Biochemist: The target is a TlpA family protein disulfide reductase from a Gammaproteobacteria bacterium: MNSIRHMTTMVTLLAALLGATPLFANDAAISWNLQTAAGDTISFPDQRDGPAILFFWASWCPYCKMLMPELQTIADEHPGGLTIYAINFRDDGDPAAYLRENGYTFTLLVKGGAVAEEYGIYGTPGLLIFNADNEQVFNLYDTIDQFETEVGTPEGLSHSEKAARKAPWWAEQIRAELEQLQPAE

The starting minibinder is: MKEEISEEVLEDFKESLKDAVEHGQSEENILSMAPFFGIMYGLDNFDKLIEKMKEIYEKYVKENK

The predicted pose of the binder on its target:
């Protein structure tokens, strides 16, 4: 009892892997080149084995400051499997010193303002997740209504207290997205 | 339309403003917070928000010379 259907199923799955996704990736791709603080050029889209986070930030940004330790924890949970590009813009400070002094292991990219505009990121923080095929699968700003529905904001909180509540919830949304992207095979 | 930007939003901006000015940020960079505040508080009139933030910025700088 040998079934030809198993071979047909395997060919169909291979065809889907080889043929269907390139057109989708070409239609949506924004490409850029940015420099690290050391002057090395990083190009995107890039070749990676795992997802990438594009994190748009400035060292003076209060919500960025609260989100960054959460992102570091997430990076520690994904050793070798997650790339975090920390794209700095609109910052008169020293973003390299900020990352170093806080022990953040993100890849710092500087002068990211034009790239932020191409993605429609007009303020900090901005955060996008791309899967290993360089498809955008998450935008942090799409979570705003969900936060108010699931958690809500009590009256009387200071700005920093609101950031402290929102940052760990945002981290859980990011963590959930990254779990969906882990290869099952 | 007579929708006011709440005092909560203005107080949050004032907190961020104080921190940004103390860290030497320019007016342009400080006012670039407006789209983020708009997104976070469900405000869709960014121009009105920028105008109000500019008023607050100018008052703060004048009072803290």
């Amino acid at each position: 009892m040998n079934s030809i259907r198993h071979m047909t199923t395997m060919v169909t799955l291979l065809a889907a892997l080889l043929g269907a996704t390139p057109l989708f990736a070409n239609d949506a791709a924004i490409s850029w080149n940015l420099q690290t603080a050391a002057g090395d050029t990083i190009s995107f889209p890039d070749q990676r084995d795992g997802p990438a986070i594009l994190f748009f930030w400035a060292s003076w940004c209060p919500y960025c400051k609260m989100l960054m330790p959460e992102l570091q924890t997430i990076a520690d949970e994904h050793p070798g499997g997650l790339t975090i590009y920390a794209i700095n813009f609109r910052d008169d400070g020293d973003p390299a010193a900020y990352l170093r002094e806080n022990g953040y292991t993100f890849t710092l990219l500087v002068k990211g303002g034009a790239v932020a505009e191409e993605y429609g990121i007009y303020g900090t923080p901005g955060l996008l997740i791309f899967n290993a095929d360089n498809e955008q699968v998450f935008n942090l700003y799409d979570t705003i209504d969900q936060f108010e529905t699931e958690v809500g904001t009590p009256e009387g909180l200071s700005h920093s207290e609101k950031a402290a509540r929102k940052a760990p919830w945002w981290a859980e949304q990011i963590r959930a997205e990254l779990e969906q992207l882990q290869p099952a095979e | 339309m007579k929708e006011e930007i709440s005092e909560e939003v203005l107080e949050d901006f004032k907190e961020s403003l104080k921190d940004a000015v103390e860290h030497g940020q320019s007016e342009e960079n400080i006012l670039s917070m407006a789209p983020f505040f708009g997104i976070m508080y469900g405000l869709d009139n960014f121009d009105k928000l920028i105008e109000k933030m500019k008023e607050i910025y100018e008052k703060y700088v004048k009072e803290n010379k």

Structural biologist: All structures and changes in binding here are computed, not measured.

Biochemist: True or false: changing the binder's Glu8 to Tyr and Asp12 to Glu alters binding very little.

Structural biologist: False; predicted binding deteriorates. Both original acids form salt bridges with target Lys162, and Asp12 also hydrogen-bonds to the target's His159 backbone. The variant has no reliable pose, but losing one charge and moving another may disturb this anchor. The starting design remains our template, the best so far.

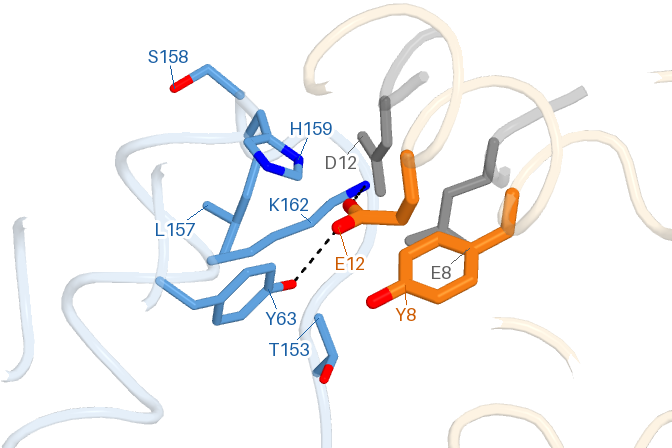
Glu8 to Tyr and Asp12 to Glu near target His159 and Lys162, with old side chains gray, new ones orange and target residues blue. The close-ups each come from a single predicted structure, whose polar contacts are dashed; the text follows the consensus of the predictions, so the two can differ.

Biochemist: Your verdict on Glu8 to Leu with Asp12 to Gln: help, hindrance or neither?

Structural biologist: A predicted hindrance. The placement is uncertain, but neither neutral replacement can keep a salt bridge to target Lys162.

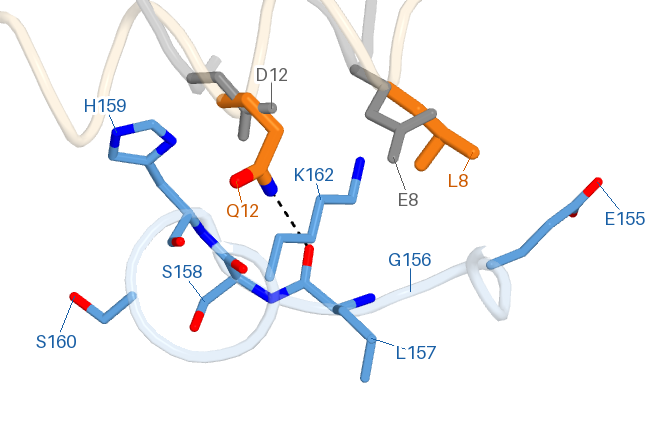
Glu8 to Leu and Asp12 to Gln near target His159 and Lys162.

Biochemist: Tell me whether Ser32 to Ile with Phe37 to Tyr affects binding.

Structural biologist: It seems to: modelled binding weakens. In the template, Ser32 rests against target Arg90 and Phe37 against target His159. Added bulk might crowd either spot, though no dependable structure confirms that.

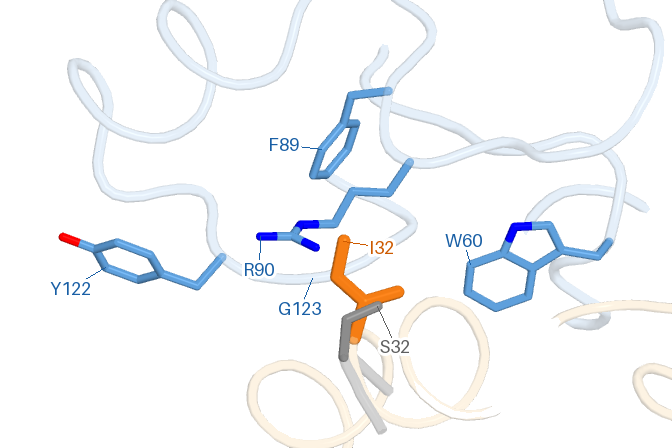
Ser32 to Ile near target Arg90 and Tyr122.

Biochemist: What happens when the binder carries Ser16 to Phe, Pro35 to Ala, Ile39 to Val and Met53 to Leu?

Structural biologist: Binding is expected to deteriorate. Phenylalanine cannot keep Ser16's hydrogen bond to target His159, and shrinking Pro35 and Ile39 may loosen packing against target Tyr122, Tyr141 and Ile144. Binder Met53 has no steady target contact, and the variant's own contacts are unresolved.

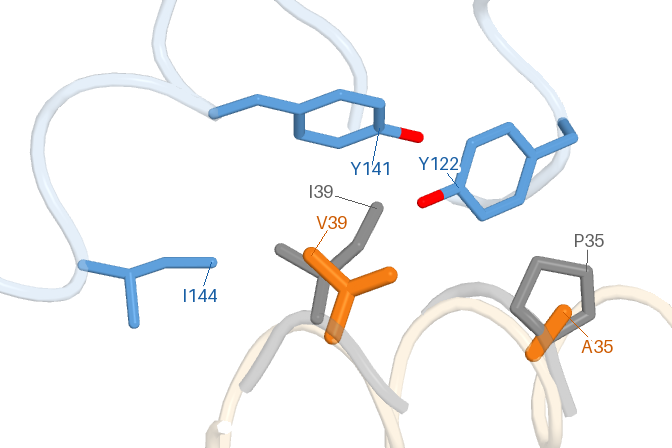
Pro35 to Ala and Ile39 to Val near target Tyr122, Tyr141 and Ile144.

Biochemist: True or false: Glu15 to Asp, Phe36 to Gly, Ile39 to Ser and Tyr41 to Trp together change little.

Structural biologist: False; computed binding worsens. The template's Phe36 and Ile39 cover target Tyr63, Pro125, Tyr141 and Ile144, while its Glu15 and Tyr41 hydrogen-bond to target Ser160 and Lys162, respectively. Stripping that hydrophobic cover is a plausible cause, though the variant cannot be placed reliably.

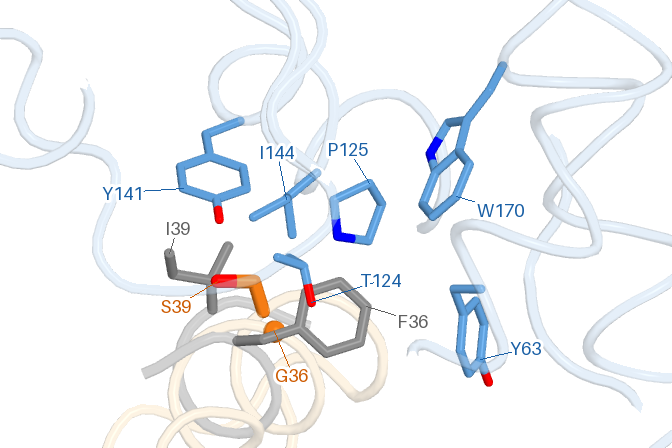
Phe36 to Gly and Ile39 to Ser near target Tyr63, Pro125 and Tyr141.

Biochemist: Are Met33 to Gln and Met40 to Leu a help, a hindrance or neither?

Structural biologist: A large predicted help, giving a new template. Gln33 keeps methionine's packing against target Trp60 and adds hydrogen bonds to target Thr124, both backbone and side chain. Leu40 retains the target's Tyr63 and Lys166 but releases its Ile144 and Trp170. Binder Phe36 gains target Tyr141, while binder Ser16 loses its hydrogen bond. An amide satisfying polar groups may explain the gain, but neither substitution is tested alone.

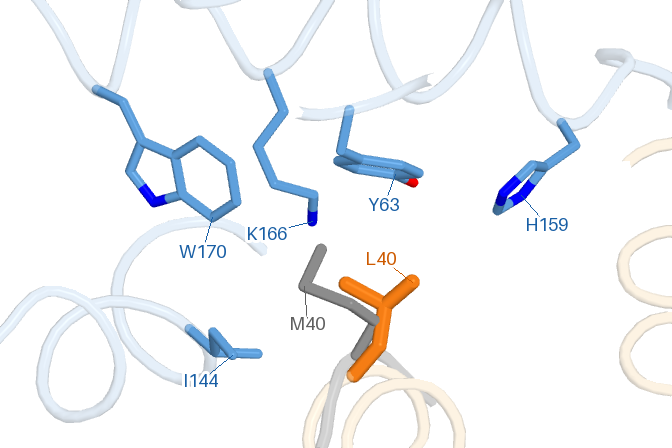
Met40 to Leu near target Tyr63, Ile144, Lys166 and Trp170.

Biochemist: Tell me whether Glu15 to Lys with Asn29 to Asp matters.

Structural biologist: It seems to: predicted binding weakens sharply. The template's Glu15 hydrogen-bonds to target His159 and Ser160, and its Asn29 to target Arg90 and Asp92. No trustworthy pose emerges, but lysine cannot accept glutamate's hydrogen bonds, and Asp29 would face another acid.

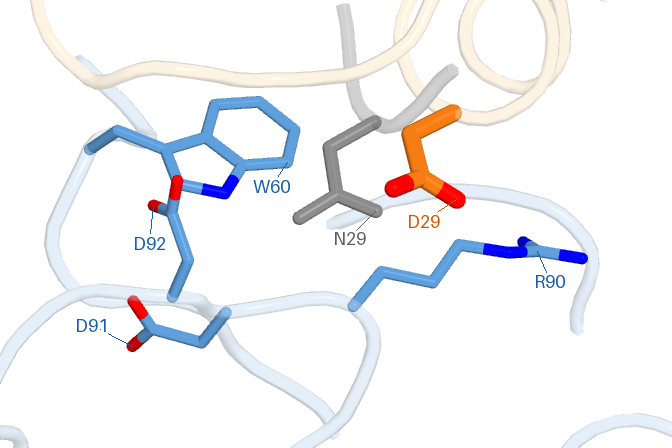
Asn29 to Asp near target Arg90, Asp91 and Asp92.

Biochemist: What happens with Ser16 to Val and Ser32 to Asp?

Structural biologist: Modelled binding improves greatly, and both enter the template. Val16 packs against target His159, which serine only grazed. Asp32 keeps serine's packing and backbone hydrogen bond with target Arg90. Snugger nonpolar contact and a complementary charge could each contribute, though no new salt bridge appears.

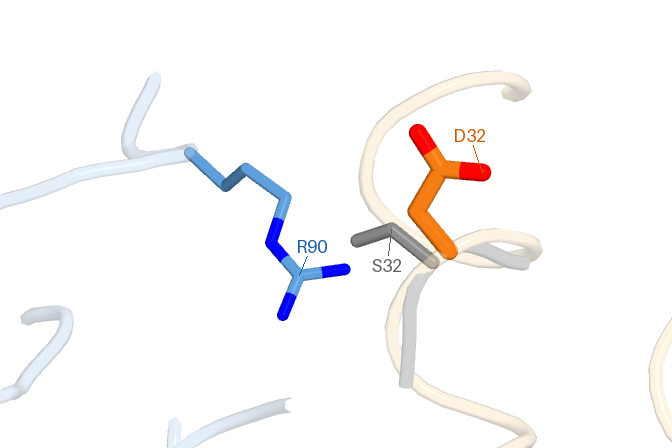
Ser32 to Asp beside target Arg90.

Biochemist: True or false: Glu15 to Thr with Leu40 to Glu makes little difference.

Structural biologist: False; predicted binding falls steeply. With the pose unsettled, I can only infer that threonine is too short to bond with target His159 and Ser160, and that glutamate suits target Tyr63 less than leucine does.

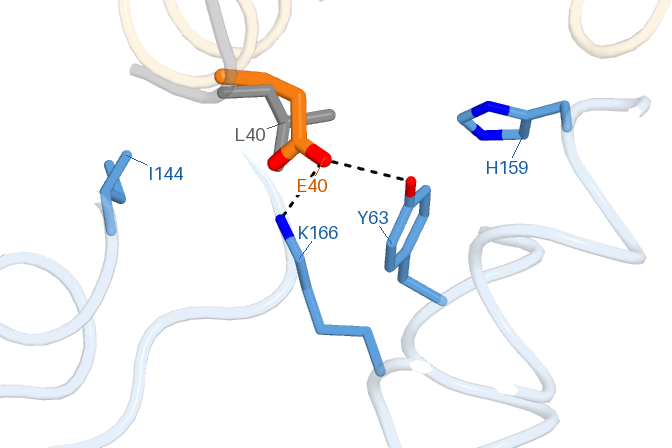
Leu40 to Glu near target Tyr63 and Lys166.

Biochemist: Your verdict on Glu8 to Tyr with Asp19 to Glu?

Structural biologist: A hindrance, by prediction. Tyr8 trades the salt bridge with target Lys162 for packing and a hydrogen bond, while Glu19 merely brushes target Lys65. Binder Asp12 gains a hydrogen bond to target His159, but binder Glu15 loses those to target Ser160. The gains apparently fail to repay the losses.

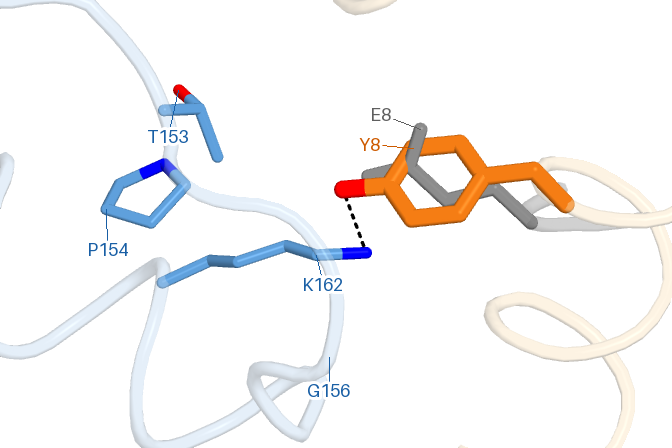
Glu8 to Tyr near target Pro154 and Lys162.

Biochemist: Tell me whether Asn29 to Asp with Leu40 to Gln affects binding.

Structural biologist: It seems to: computed binding is much weaker. The new geometry is uncertain, but Asp29 cannot donate asparagine's hydrogen bond to target Asp92 and may repel it, while Gln40 offers target Tyr63 less hydrophobic surface.

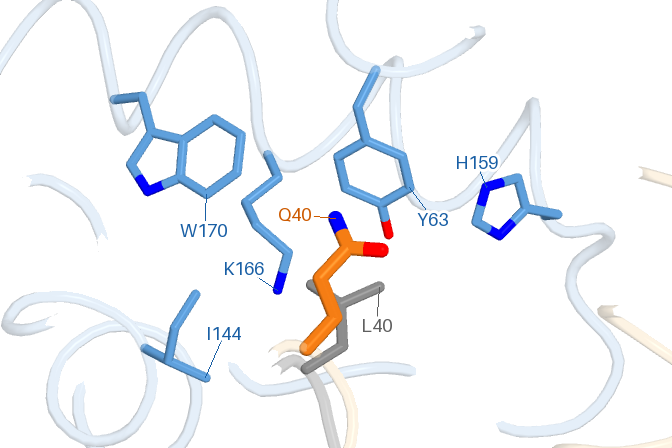
Leu40 to Gln, laid onto the template's pose, near target Tyr63 and Lys166.

Biochemist: What happens with Glu15 to Phe and Gly24 to Leu?

Structural biologist: Predicted binding deteriorates badly. Phe15 exchanges hydrogen bonds to target His159 and Ser160 for packing against target Pro62, Met66 and Ala163. The binder's first helix seems to shift: its Glu8 and Asp12 lose their salt bridges, its Glu8 nears the like-charged target Glu148, and its Val16 leaves target His159. Binder position 24 still only skims target Asp92.

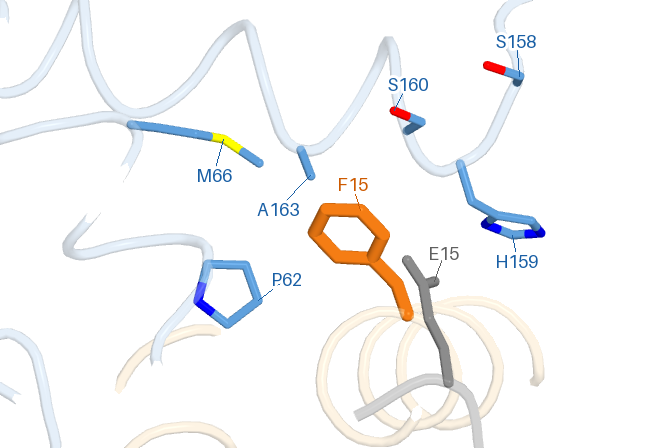
Glu15 to Phe near target Pro62, Met66, Ser160 and Ala163.

Biochemist: True or false: Asp19 to Ile with Asp47 to Pro changes binding very little.

Structural biologist: False; predicted binding improves, and the template takes both. Ile19, like the aspartate, only brushes the target around Trp60, and position 47 has no steady contact either way. However, binder His23 now packs against target Trp60 and hydrogen-bonds to target Lys65, so the benefit may be indirect.

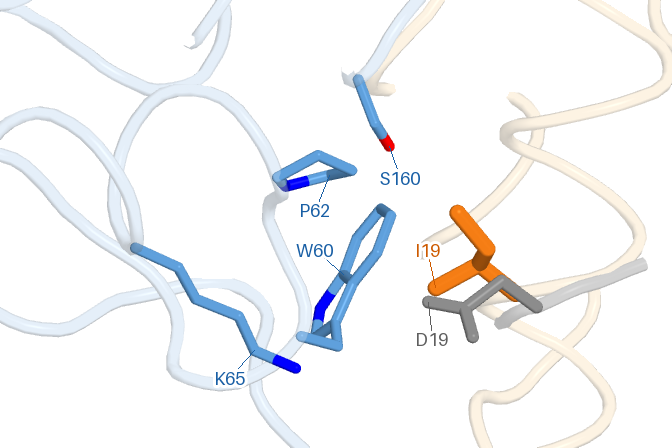
Asp19 to Ile near target Trp60, Pro62 and Lys65.

Biochemist: Asp12 to Ser with Val16 to Ile: help, hindrance or neither?

Structural biologist: A severe predicted hindrance. Both template residues lie against target His159, and Asp12 pairs with target Lys162. Serine forfeits that charge and isoleucine may crowd the histidine, though there is no firm pose to check.

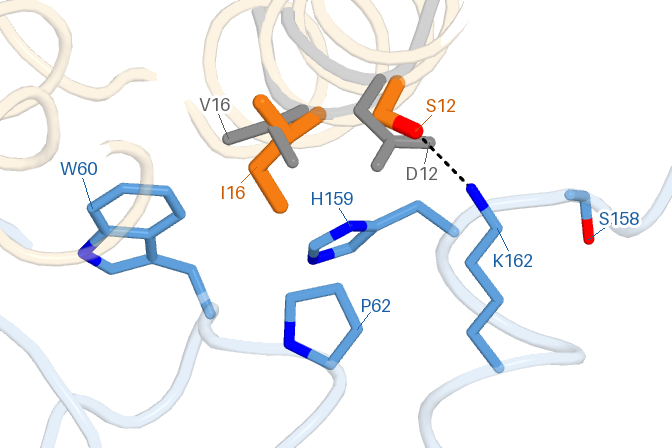
Asp12 to Ser and Val16 to Ile near target His159 and Lys162.

Biochemist: Tell me whether Val16 to Leu, Gln25 to Ser, Phe36 to Asn and Leu40 to Lys affect binding.

Structural biologist: They seem to: modelled binding weakens greatly. The template's Gln25 hydrogen-bonds to target Trp60 and Asp92, and its Phe36 spans target Tyr63, Pro125 and Tyr141. Smaller polar residues probably cannot do either job. This step also alters the partners of target His159 and Tyr63 and yields no convincing pose, so blame cannot be assigned.

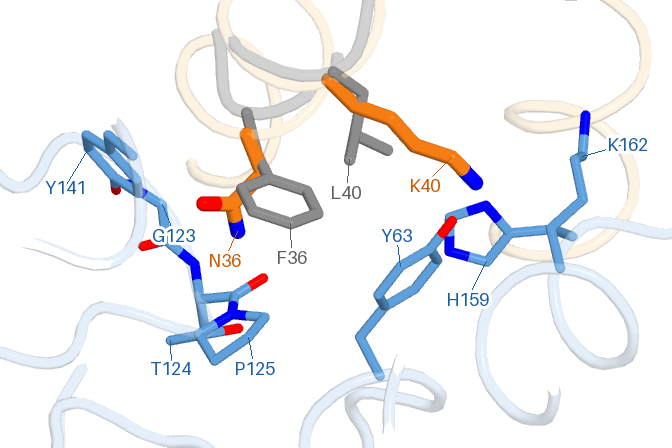
Phe36 to Asn and Leu40 to Lys, laid onto the template's pose, near target Tyr63 and Tyr141.

Biochemist: What happens with Glu8 to Arg and Leu40 to Glu?

Structural biologist: Binding is expected to deteriorate sharply. Arg8 replaces attraction to target Lys162 with a like charge. Glu40 gains a salt bridge to target Lys166, but both it and binder Phe36 lose target Tyr63. Binder Asn29 loses its bond to the target's Arg90 backbone, and binder Pro35 replaces binder Phe46 against target Tyr122. The new ion pair apparently cannot compensate.

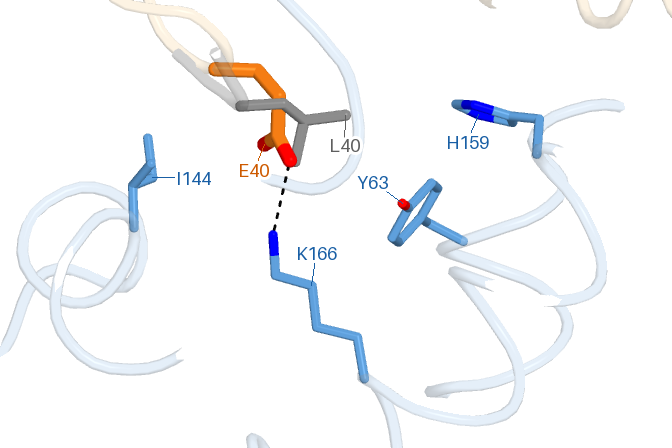
Leu40 to Glu near target Tyr63 and Lys166.

Biochemist: True or false: Ile19 to Val, Asn29 to Lys, Asp32 to Glu and Pro35 to Thr change little.

Structural biologist: False; computed binding is far worse. Binder Ile19 and Pro35 hardly touch the target, so suspicion falls on the longer side chains at 29 and 32, which may disrupt the fit around target Arg90 and Asp92. The pose is too uncertain to tell.

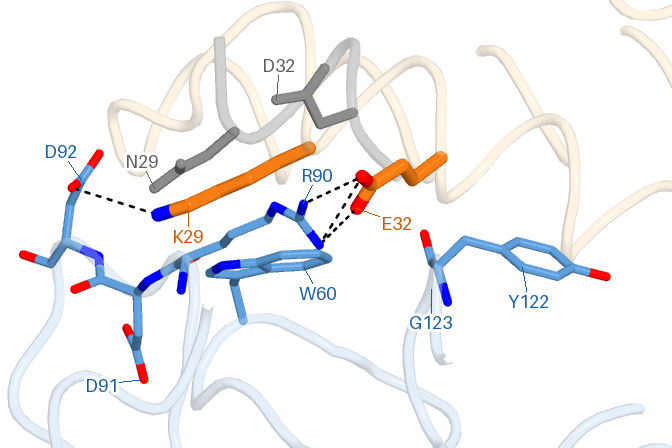
Asn29 to Lys and Asp32 to Glu near target Arg90 and Asp92.

Biochemist: Your verdict on Asp32 to Ser, Pro35 to His, Gly38 to Ala and Lys62 to Glu?

Structural biologist: A predicted help, and all are kept. His35 lays its ring against target Tyr122, which proline scarcely reached. Ser32 loses a backbone hydrogen bond but stays against target Arg90, which now forms a salt bridge with binder Glu28. Binder Ala38 and Glu62 make no steady target contact. The binder also regains target Lys166, while losing contacts with target Ser158, Lys65 and Gly123. Ring packing and the salt bridge may drive this step, though neither is isolated.

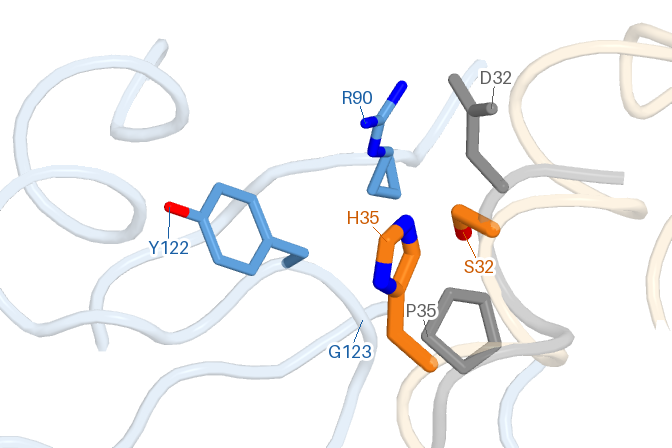
Asp32 to Ser and Pro35 to His near target Arg90 and Tyr122.

Biochemist: Which design is best overall?

Structural biologist: That one, with a confidently modelled interface and far better predicted binding than the start: MKEEISEEVLEDFKEVLKIAVEHGQSEENILSQAHFFAILYGLDNFPKLIEKMKEIYEKYVEENK

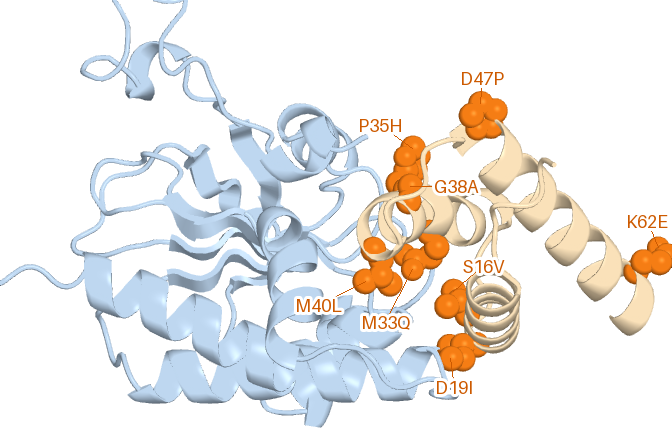
The final complex, target pale blue and binder pale orange, with side chains that differ from the start as orange spheres.

Biochemist: What does this target want from a binder?

Structural biologist: The predictions favor acids at binder positions 8 and 12 for target Lys162, glutamate at 15 to hydrogen-bond with target His159 and Ser160, and a compact valine at 16. They favor neutral hydrogen-bonding residues in the middle: binder Gln25, Ser26 and Asn29 for the target loop from Arg90 to Asp92, and binder Gln33 for target Trp60 and Thr124. The target's Tyr122, Tyr63 and Tyr141 appear to suit rings and hydrophobic side chains, here binder His35, Phe36, Ile39 and Leu40.

They disfavor removing the acids at 8 and 12, replacing Glu15, putting a charge at 29, shrinking Phe36 or making 40 polar. Because the substitutions always come in groups, each of these preferences is an inference.